# Reshaping an antibody against a PadR family regulator

The target is a PadR family transcriptional regulator from Eubacteriales.

Target sequence (residues cited without a prefix): MKKELSKTSANKNIQNFEAQFKKSTTQLLVLHFLSKEEMYAYDIIRKTLELSNNVYKMPLLYNILNRLEEDNYIMQSRREVSKTNRVRVYYKITSNGLQYLLDLKHCYMQLSESVNNILFGEDSTT

Starting Fv (heavy chain H: and light chain L:, each numbered sequentially): VH: QVHLEESGGGLVKPGGSLRLSCVASGFTSSSNSSSWIRQAPGKGLEWLSYISGSGFFTSNADSMKGRFTISRDNARSSLYLQVHSLRVEDTAVYYCAREDVSKSNPDELSEHWGQGTLVTVSS VL: QSALTQPPSASGTPGQRVTISCSGSSSNKFIEFFHWYQQLPGTAPKLLIYSEDYRPSGVPDRFSGSRSGTSASLAISGLRSEDEADYYCAAEDLKKQLRVFGTGTKVTVL

Co-folded model of the target and the binder:
Amino acid sequence: MKKELSKTSANKNIQNFEAQFKKSTTQLLVLHFLSKEEMYAYDIIRKTLELSNNVYKMPLLYNILNRLEEDNYIMQSRREVSKTNRVRVYYKITSNGLQYLLDLKHCYMQLSESVNNILFGEDSTT
Amino acid sequence: QVHLEESGGGLVKPGGSLRLSCVASGFTSSSNSSSWIRQAPGKGLEWLSYISGSGFFTSNADSMKGRFTISRDNARSSLYLQVHSLRVEDTAVYYCAREDVSKSNPDELSEHWGQGTLVTVSS
Amino acid sequence: QSALTQPPSASGTPGQRVTISCSGSSSNKFIEFFHWYQQLPGTAPKLLIYSEDYRPSGVPDRFSGSRSGTSASLAISGLRSEDEADYYCAAEDLKKQLRVFGTGTKVTVL
């Protein structure tokens, strides 16, 4: 009982860490894909799954798209009707969005290199 | 009516220091990203330093690491480049550049440059 | 050594199309968002193309940009005498966390 509860608590803590990391990086990935071409939501989900080996599933993608549109980083570019009679809304990145994406990529590189240096860097005492 | 004015250049001895300034006017936002660029006489362009609109993120070229510090004062619409340990090869025209992104038309972007300030490093 | 290589010169007659290449190393996957700058004699550079193919307001539509892999290209259609200038590609180097310039191309109108 106690050992099983302790293992379950550790799994929940790791899942929380993973969720926060994904939440903080998801808009970076969305803007990156939209910087390459116009896409509708399913395209973004599918490419993210494929390129992340199913690690990024993007359950909050529509919330992210709405926020990015409210901030003028993306805009709707066109609409089409799918084979299943659903409306597809395509998004494109704006010039504001491109500048924001550049800043996000620079920030990500700086933070990730800093964390890696702490975790895996050479011992400065040698 | 957008304008960038660099200042603080001049003649300086090797090992000396300078503080370059760039004052912006006519911009719709005080928090646009800004940069310093230089061009040695008869040479190409070199991007030296970048600062984000908030000032949180900065980056410097490898050749300038440890010698150059970019900073900004948004209340004064000013951008600075503090330069230490100057070398003869630092002789160049120094430009500031600033993005201007429209809040009302997010698909509009422009980048404005000043006229440059000459730094000459010579004994 | 510059990460972005351009031909040192290009030329054409009025009305011709001139293209300028900008070659990055195929081994450097951290180069993104190619830009182009025009520098008229005695003046500061001017942003011509942003992020491969965006044309800022006020830039004539006879200027166009494109990207293929680690390389980019600027095309000037309907070449005019006022297009005689130095042209620089630039790109974001995500590893250096800074924009980097190409070697520059002098365009001469004959």

Every structure and outcome here is a computed prediction, and none comes from measurement.

## Design 1

Changing H:proline 106 to glutamate and L:tyrosine 50 to aspartate is predicted to impair binding. In the parent, H:Pro106 of CDR-H3 rests against Asn72, Thr94 and Asn96, while framework L:Tyr50 covers Leu98 and hydrogen-bonds to Gln99. Carboxylates may suit these uncharged surfaces poorly, but the variant cannot be placed reliably. The starting Fv remains the parent.

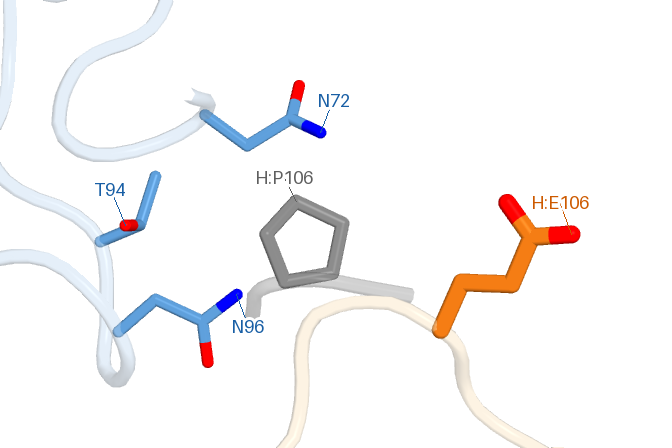
H:proline 106 to glutamate, overlaid on the parent's pose near Asn72, Thr94 and Asn96, with the old side chain gray, the new orange and the target blue. In every panel, a dashed line is a polar contact in that particular model; some don't hold up in repeat predictions, and the text doesn't count them.

## Design 2

With H:leucine 109 to isoleucine and L:leucine 94 to alanine, predicted affinity falls. These CDR3 leucines touch Ser95 and Lys105, respectively. Alanine offers less packing surface and isoleucine branches closer to the backbone, but the new pose is too uncertain to show whether either matters.

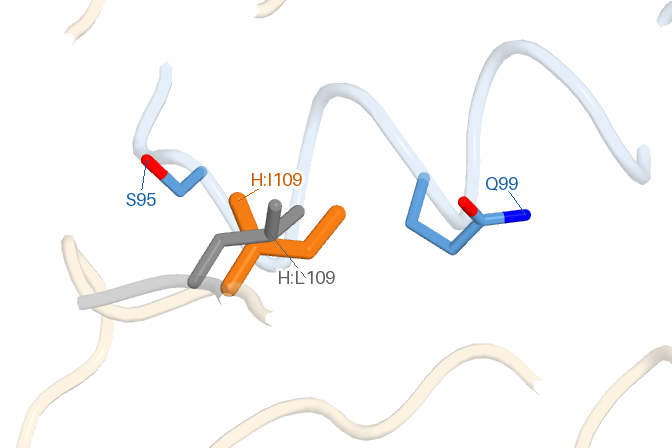
H:leucine 109 to isoleucine, beside Ser95 and Gln99.

## Design 3

Substituting L:leucine 94 to phenylalanine and L:glutamine 97 to lysine in CDR-L3 makes predicted binding stronger. L:Phe94 keeps the Lys105 contact and extends its ring to His106. L:Lys97 still lies along Met109 and Gln110 and adds a salt bridge to Glu113. Hydrogen bonds also appear from H:Ser33 to Asp103 and from L:Glu92 to His106. Broader packing and charge pairing could both contribute, and this design becomes the parent.

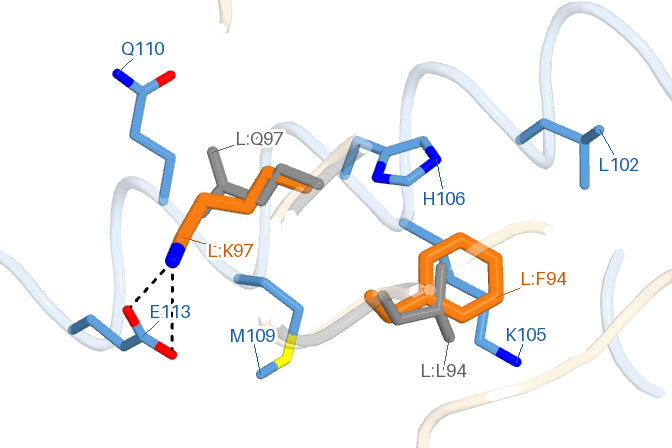
L:leucine 94 to phenylalanine and L:glutamine 97 to lysine, with Lys105, His106, Met109, Gln110 and Glu113.

## Design 4

After H:phenylalanine 57 to alanine and L:arginine 99 to lysine, predicted binding is weaker. The CDR-H2 ring spans His106, Cys107 and Gln110, whereas alanine only grazes Gln110. L:Lys99 gives up just a marginal contact with Leu102, so the missing ring is the likelier cause.

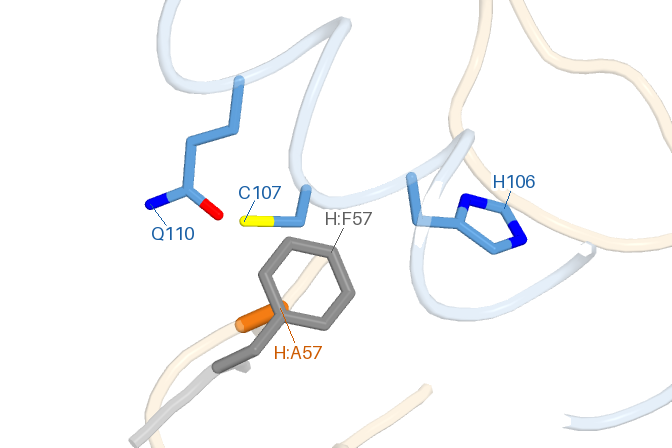
H:phenylalanine 57 to alanine, facing His106, Cys107 and Gln110.

## Design 5

In CDR-L1, L:phenylalanine 30 to tyrosine and L:glutamate 32 to threonine together lower predicted affinity. Either ring reaches Met109, but short, neutral threonine cannot replace the salt bridge to Lys105, which plausibly explains the decline.

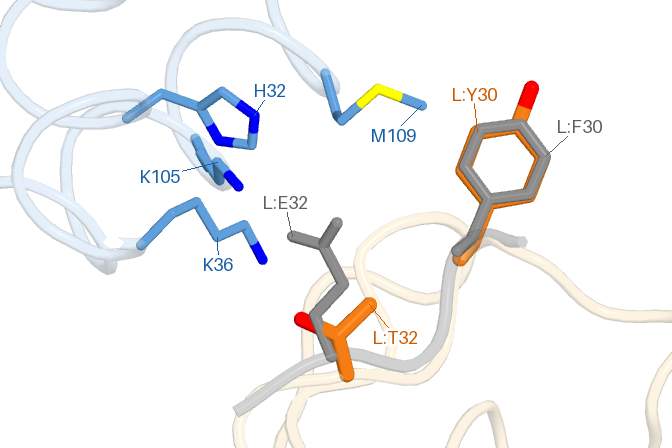
L:phenylalanine 30 to tyrosine and L:glutamate 32 to threonine, near Lys36, Lys105 and Met109.

## Design 6

Pairing H:serine 33 to alanine with H:valine 101 to threonine leaves predicted binding about the same. Alanine drops the CDR-H1 hydrogen bond to Asp103, while threonine, shaped like valine, stays against Asn96. That hydrogen bond seems dispensable unless the two effects cancel. The parent is kept.

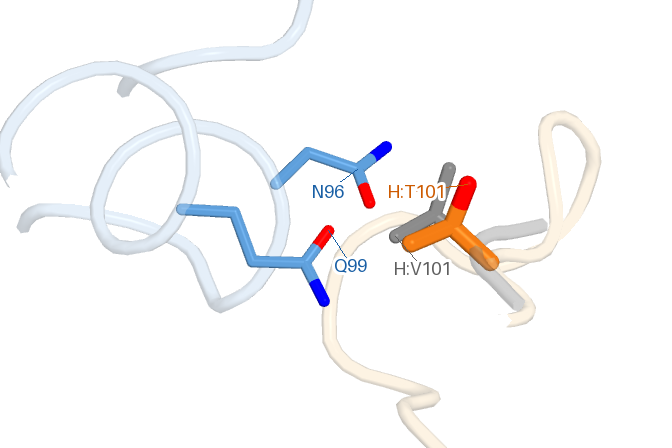
H:valine 101 to threonine, beside Asn96 and Gln99.

## Design 7

The substitutions H:proline 106 to isoleucine and H:leucine 109 to glycine are predicted to impair binding. Isoleucine touches Asn72 and Thr94 but lacks proline's backbone hydrogen bond with Asn96. Glycine trades packing against Ser95 and Gln99 for a backbone bond to Ser95, as H:Asp107 loses its own. Both substitutions add backbone freedom, which may loosen CDR-H3.

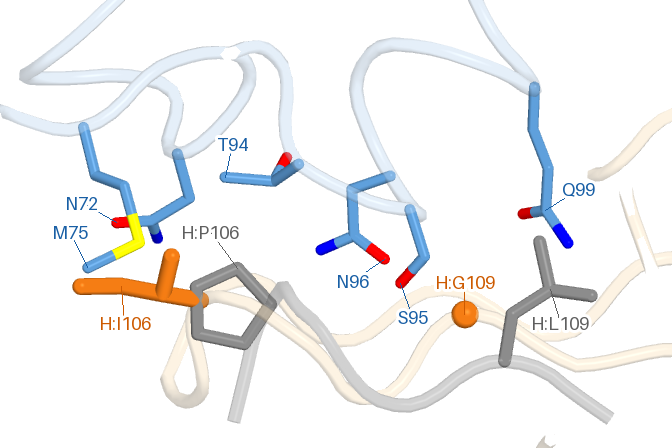
H:proline 106 to isoleucine and H:leucine 109 to glycine, with Asn72, Thr94, Ser95, Asn96 and Gln99.

## Design 8

With L:tyrosine 54 to arginine alone, predicted affinity rises. In the parent, this CDR-L2 tyrosine only brushes Ser95. Arginine hydrogen-bonds to Ser95 and the Ile93 backbone and lies against Leu98. Its long, flexible chain tipped with hydrogen-bond donors appears to suit this partly polar, partly hydrophobic patch. This design becomes the parent.

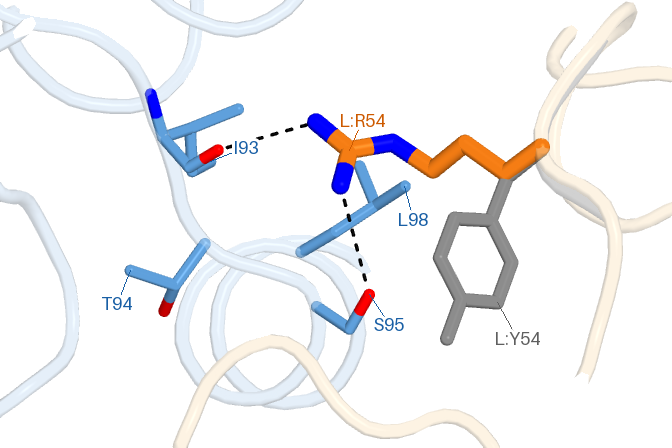
L:tyrosine 54 to arginine, near Ile93, Ser95 and Leu98.

## Design 9

Combining L:aspartate 93 to tyrosine with L:lysine 95 to arginine makes predicted binding far weaker. In the parent, L:Asp93 scarcely reaches His106 and L:Lys95 pairs with Glu113. A bulky tyrosine might distort CDR-L3, but without a dependable pose the contacts cannot explain so large a loss.

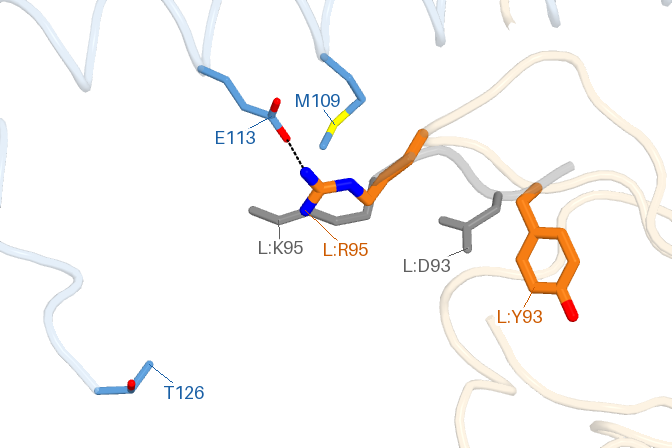
L:aspartate 93 to tyrosine and L:lysine 95 to arginine, with Met109 and Glu113.

## Design 10

With H:proline 106 to serine and H:leucine 109 to phenylalanine, predicted affinity falls. Serine keeps the backbone bond with Asn96 but loses the one with Ser95 and all of proline's packing. Phenylalanine meets Gln99 instead of Ser95, and L:Tyr50 leaves Leu98. The loop probably fits less snugly.

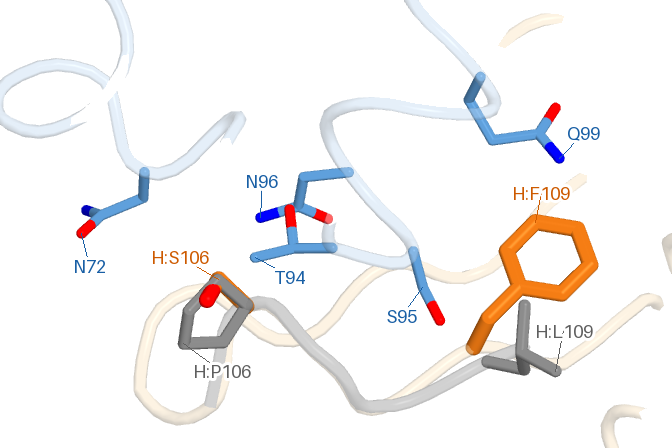
H:proline 106 to serine and H:leucine 109 to phenylalanine, near Asn72, Ser95, Asn96 and Gln99.

## Design 11

Changing L:arginine 54 to serine is predicted to impair binding. Serine holds none of arginine's contacts with Ile93, Ser95 and Leu98, and neighboring L:Tyr50 and L:Ser51 also slip off Leu98. The position apparently needs reach as well as polarity, and arginine stays.

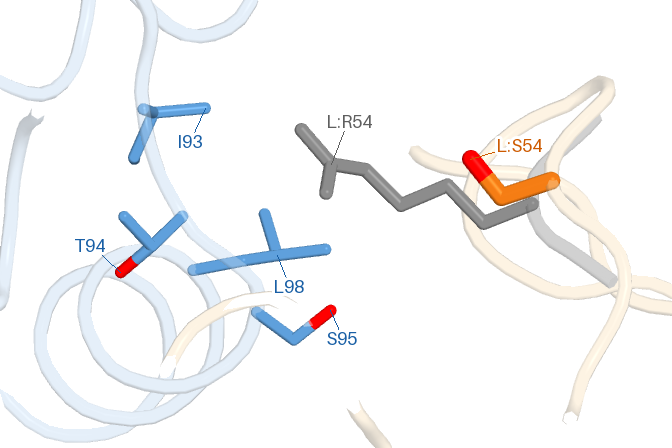
L:arginine 54 to serine, opposite Ile93, Ser95 and Leu98.

## Design 12

After H:aspartate 107 to leucine and H:glutamate 108 to threonine, predicted binding is weaker. Leucine nestles against Met75 and Lys92 but forfeits the Lys92 salt bridge and a side-chain hydrogen bond to the Ser95 backbone. H:Thr108 gains a backbone bond to Ser95 where glutamate made little contact, while H:Pro106 pulls away from Asn72 and Asn96. Hydrophobic contact seems a poor exchange for aspartate's polar interactions.

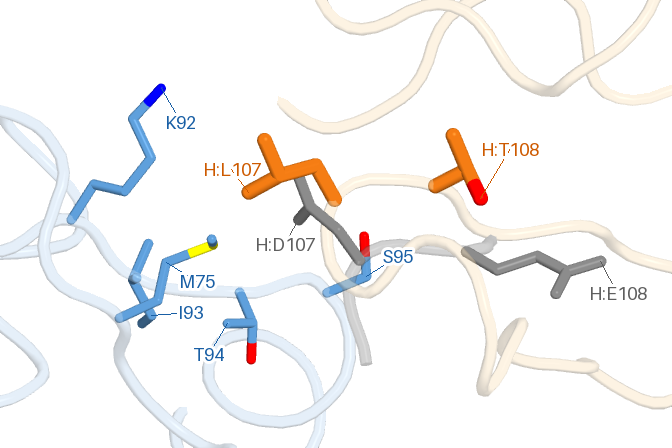
H:aspartate 107 to leucine and H:glutamate 108 to threonine, with Met75, Lys92 and Ser95.

## Design 13

Together, H:proline 106 to serine and H:leucine 109 to lysine lower predicted affinity. Serine retains none of proline's contacts, and lysine merely skims Ser95 and Gln99 where leucine sat against Ser95. Light-chain contacts with Leu98 also thin out, suggesting that the disturbance spreads beyond CDR-H3.

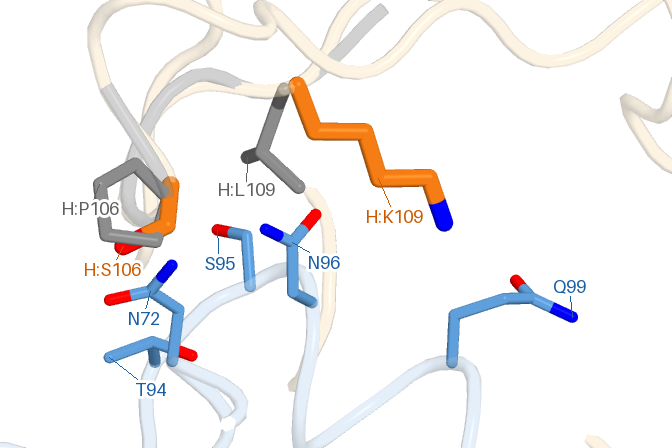
H:proline 106 to serine and H:leucine 109 to lysine, near Asn72, Ser95, Asn96 and Gln99.

## Design 14

With H:threonine 58 to isoleucine and L:lysine 97 to aspartate, predicted affinity is essentially unchanged. H:Ile58 preserves the hydrogen bond to Gln110, which comes from its backbone. L:Asp97 still touches Gln110 but loses Met109 and the Glu113 salt bridge. The contacts do not explain this tolerance, which cautions against crediting that bridge for the gain in design 3. Neither substitution is kept.

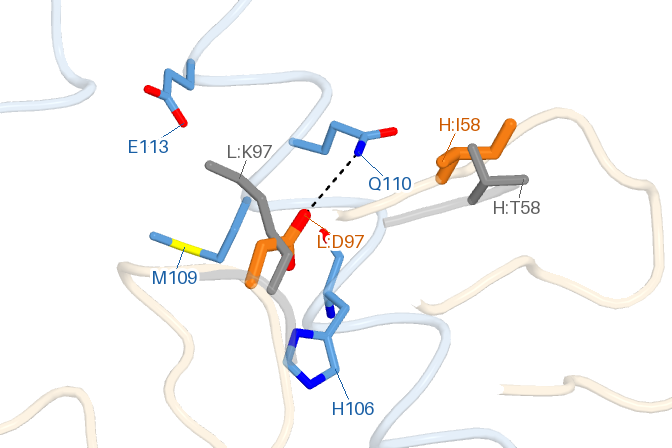
H:threonine 58 to isoleucine and L:lysine 97 to aspartate, with Met109, Gln110 and Glu113.

## Design 15

Substituting L:glutamate 32 to aspartate and L:tyrosine 50 to phenylalanine is predicted to improve binding. The parent's glutamate pairs with both Lys36 and Lys105, the shorter aspartate only with Lys36. L:Phe50 keeps Leu98 and Gln99 and adds Leu102. Shedding the hydroxyl may let the ring settle against the two leucines, although neither substitution is tested alone. Both pass into the new parent.

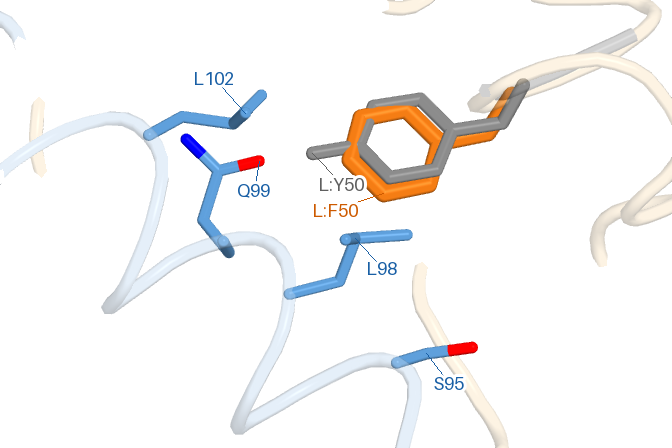
L:tyrosine 50 to phenylalanine, beside Leu98, Gln99 and Leu102.

## Design 16

The pair H:tyrosine 50 to phenylalanine and H:proline 106 to serine gives weaker predicted binding. Removing this CDR-H2 hydroxyl eliminates a hydrogen bond to Asp103. Serine here retains proline's packing but loses the backbone bond with Ser95. Either loss could be responsible.

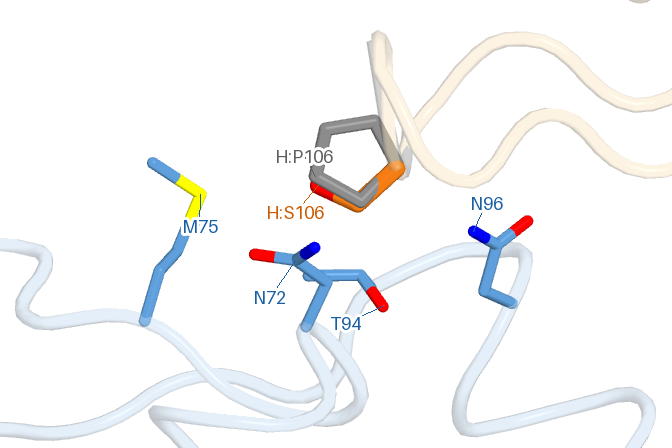
H:proline 106 to serine, with Asn72, Thr94 and Asn96.

## Design 17

With H:proline 106 to leucine and L:glutamate 92 to aspartate, predicted affinity falls. Leucine keeps Asn72, Thr94 and Ser95 but loses both packing and backbone bonding with Asn96. L:Asp92 still touches Leu102 but no longer hydrogen-bonds to His106, perhaps because it is shorter. The parent stands.

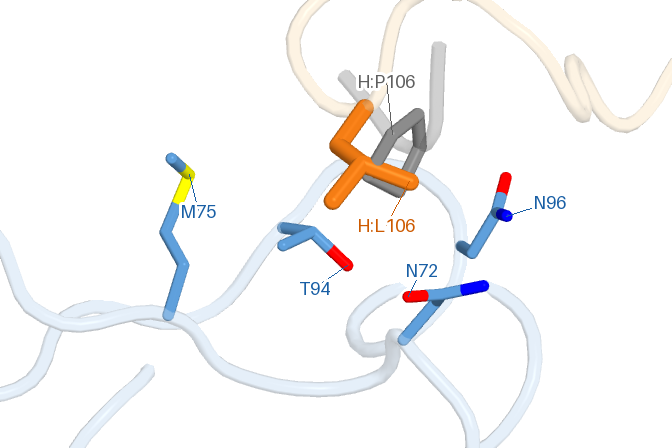
H:proline 106 to leucine, near Asn72, Thr94 and Asn96.

## What the target wants

Design 15 is the best overall, with far stronger predicted binding than the start. It carries L:Asp32, L:Phe50, L:Arg54, L:Phe94 and L:Lys97, and its interface is modelled with confidence.

Final sequence: VH: QVHLEESGGGLVKPGGSLRLSCVASGFTSSSNSSSWIRQAPGKGLEWLSYISGSGFFTSNADSMKGRFTISRDNARSSLYLQVHSLRVEDTAVYYCAREDVSKSNPDELSEHWGQGTLVTVSS VL: QSALTQPPSASGTPGQRVTISCSGSSSNKFIDFFHWYQQLPGTAPKLLIFSEDRRPSGVPDRFSGSRSGTSASLAISGLRSEDEADYYCAAEDFKKKLRVFGTGTKVTVL

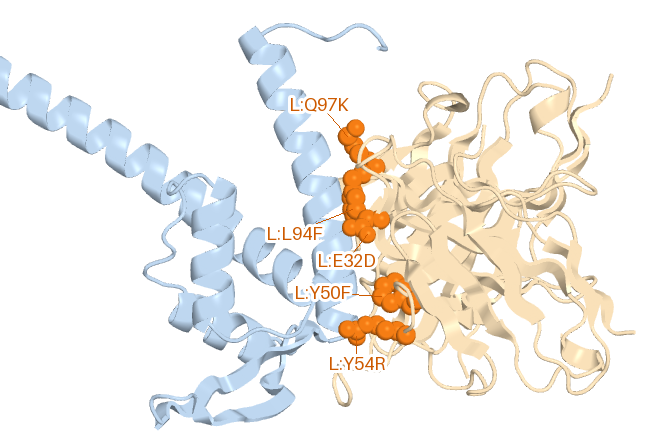
The final complex, with the target pale blue, the antibody pale orange and the substituted side chains as orange spheres.

On the light chain, the predictions favor a long hydrogen-bond donor, L:Arg54, beside Ile93 and Ser95. This is the only preference established by single substitutions. Paired substitutions support L:Phe50 against Leu98 and Leu102, L:Phe94 against Lys105 and His106, an acid at L:32 facing the target's lysines, and L:Glu92 reaching His106. Positive charge at L:97 appears optional.

On the heavy chain, they favor keeping H:Pro106 and H:Asp107 along the stretch from Lys92 to Asn96, supported by H:Leu109, together with the H:Phe57 ring over His106, Cys107 and Gln110 and the H:Tyr50 hydroxyl at Asp103. Every design replacing H:Pro106 has weaker predicted binding, though each carries a second substitution. The predictions also argue against trimming large contact residues to alanine or serine, neutralizing the acids that meet lysines, and changing L:Asp93 and L:Lys95 together to bulkier residues.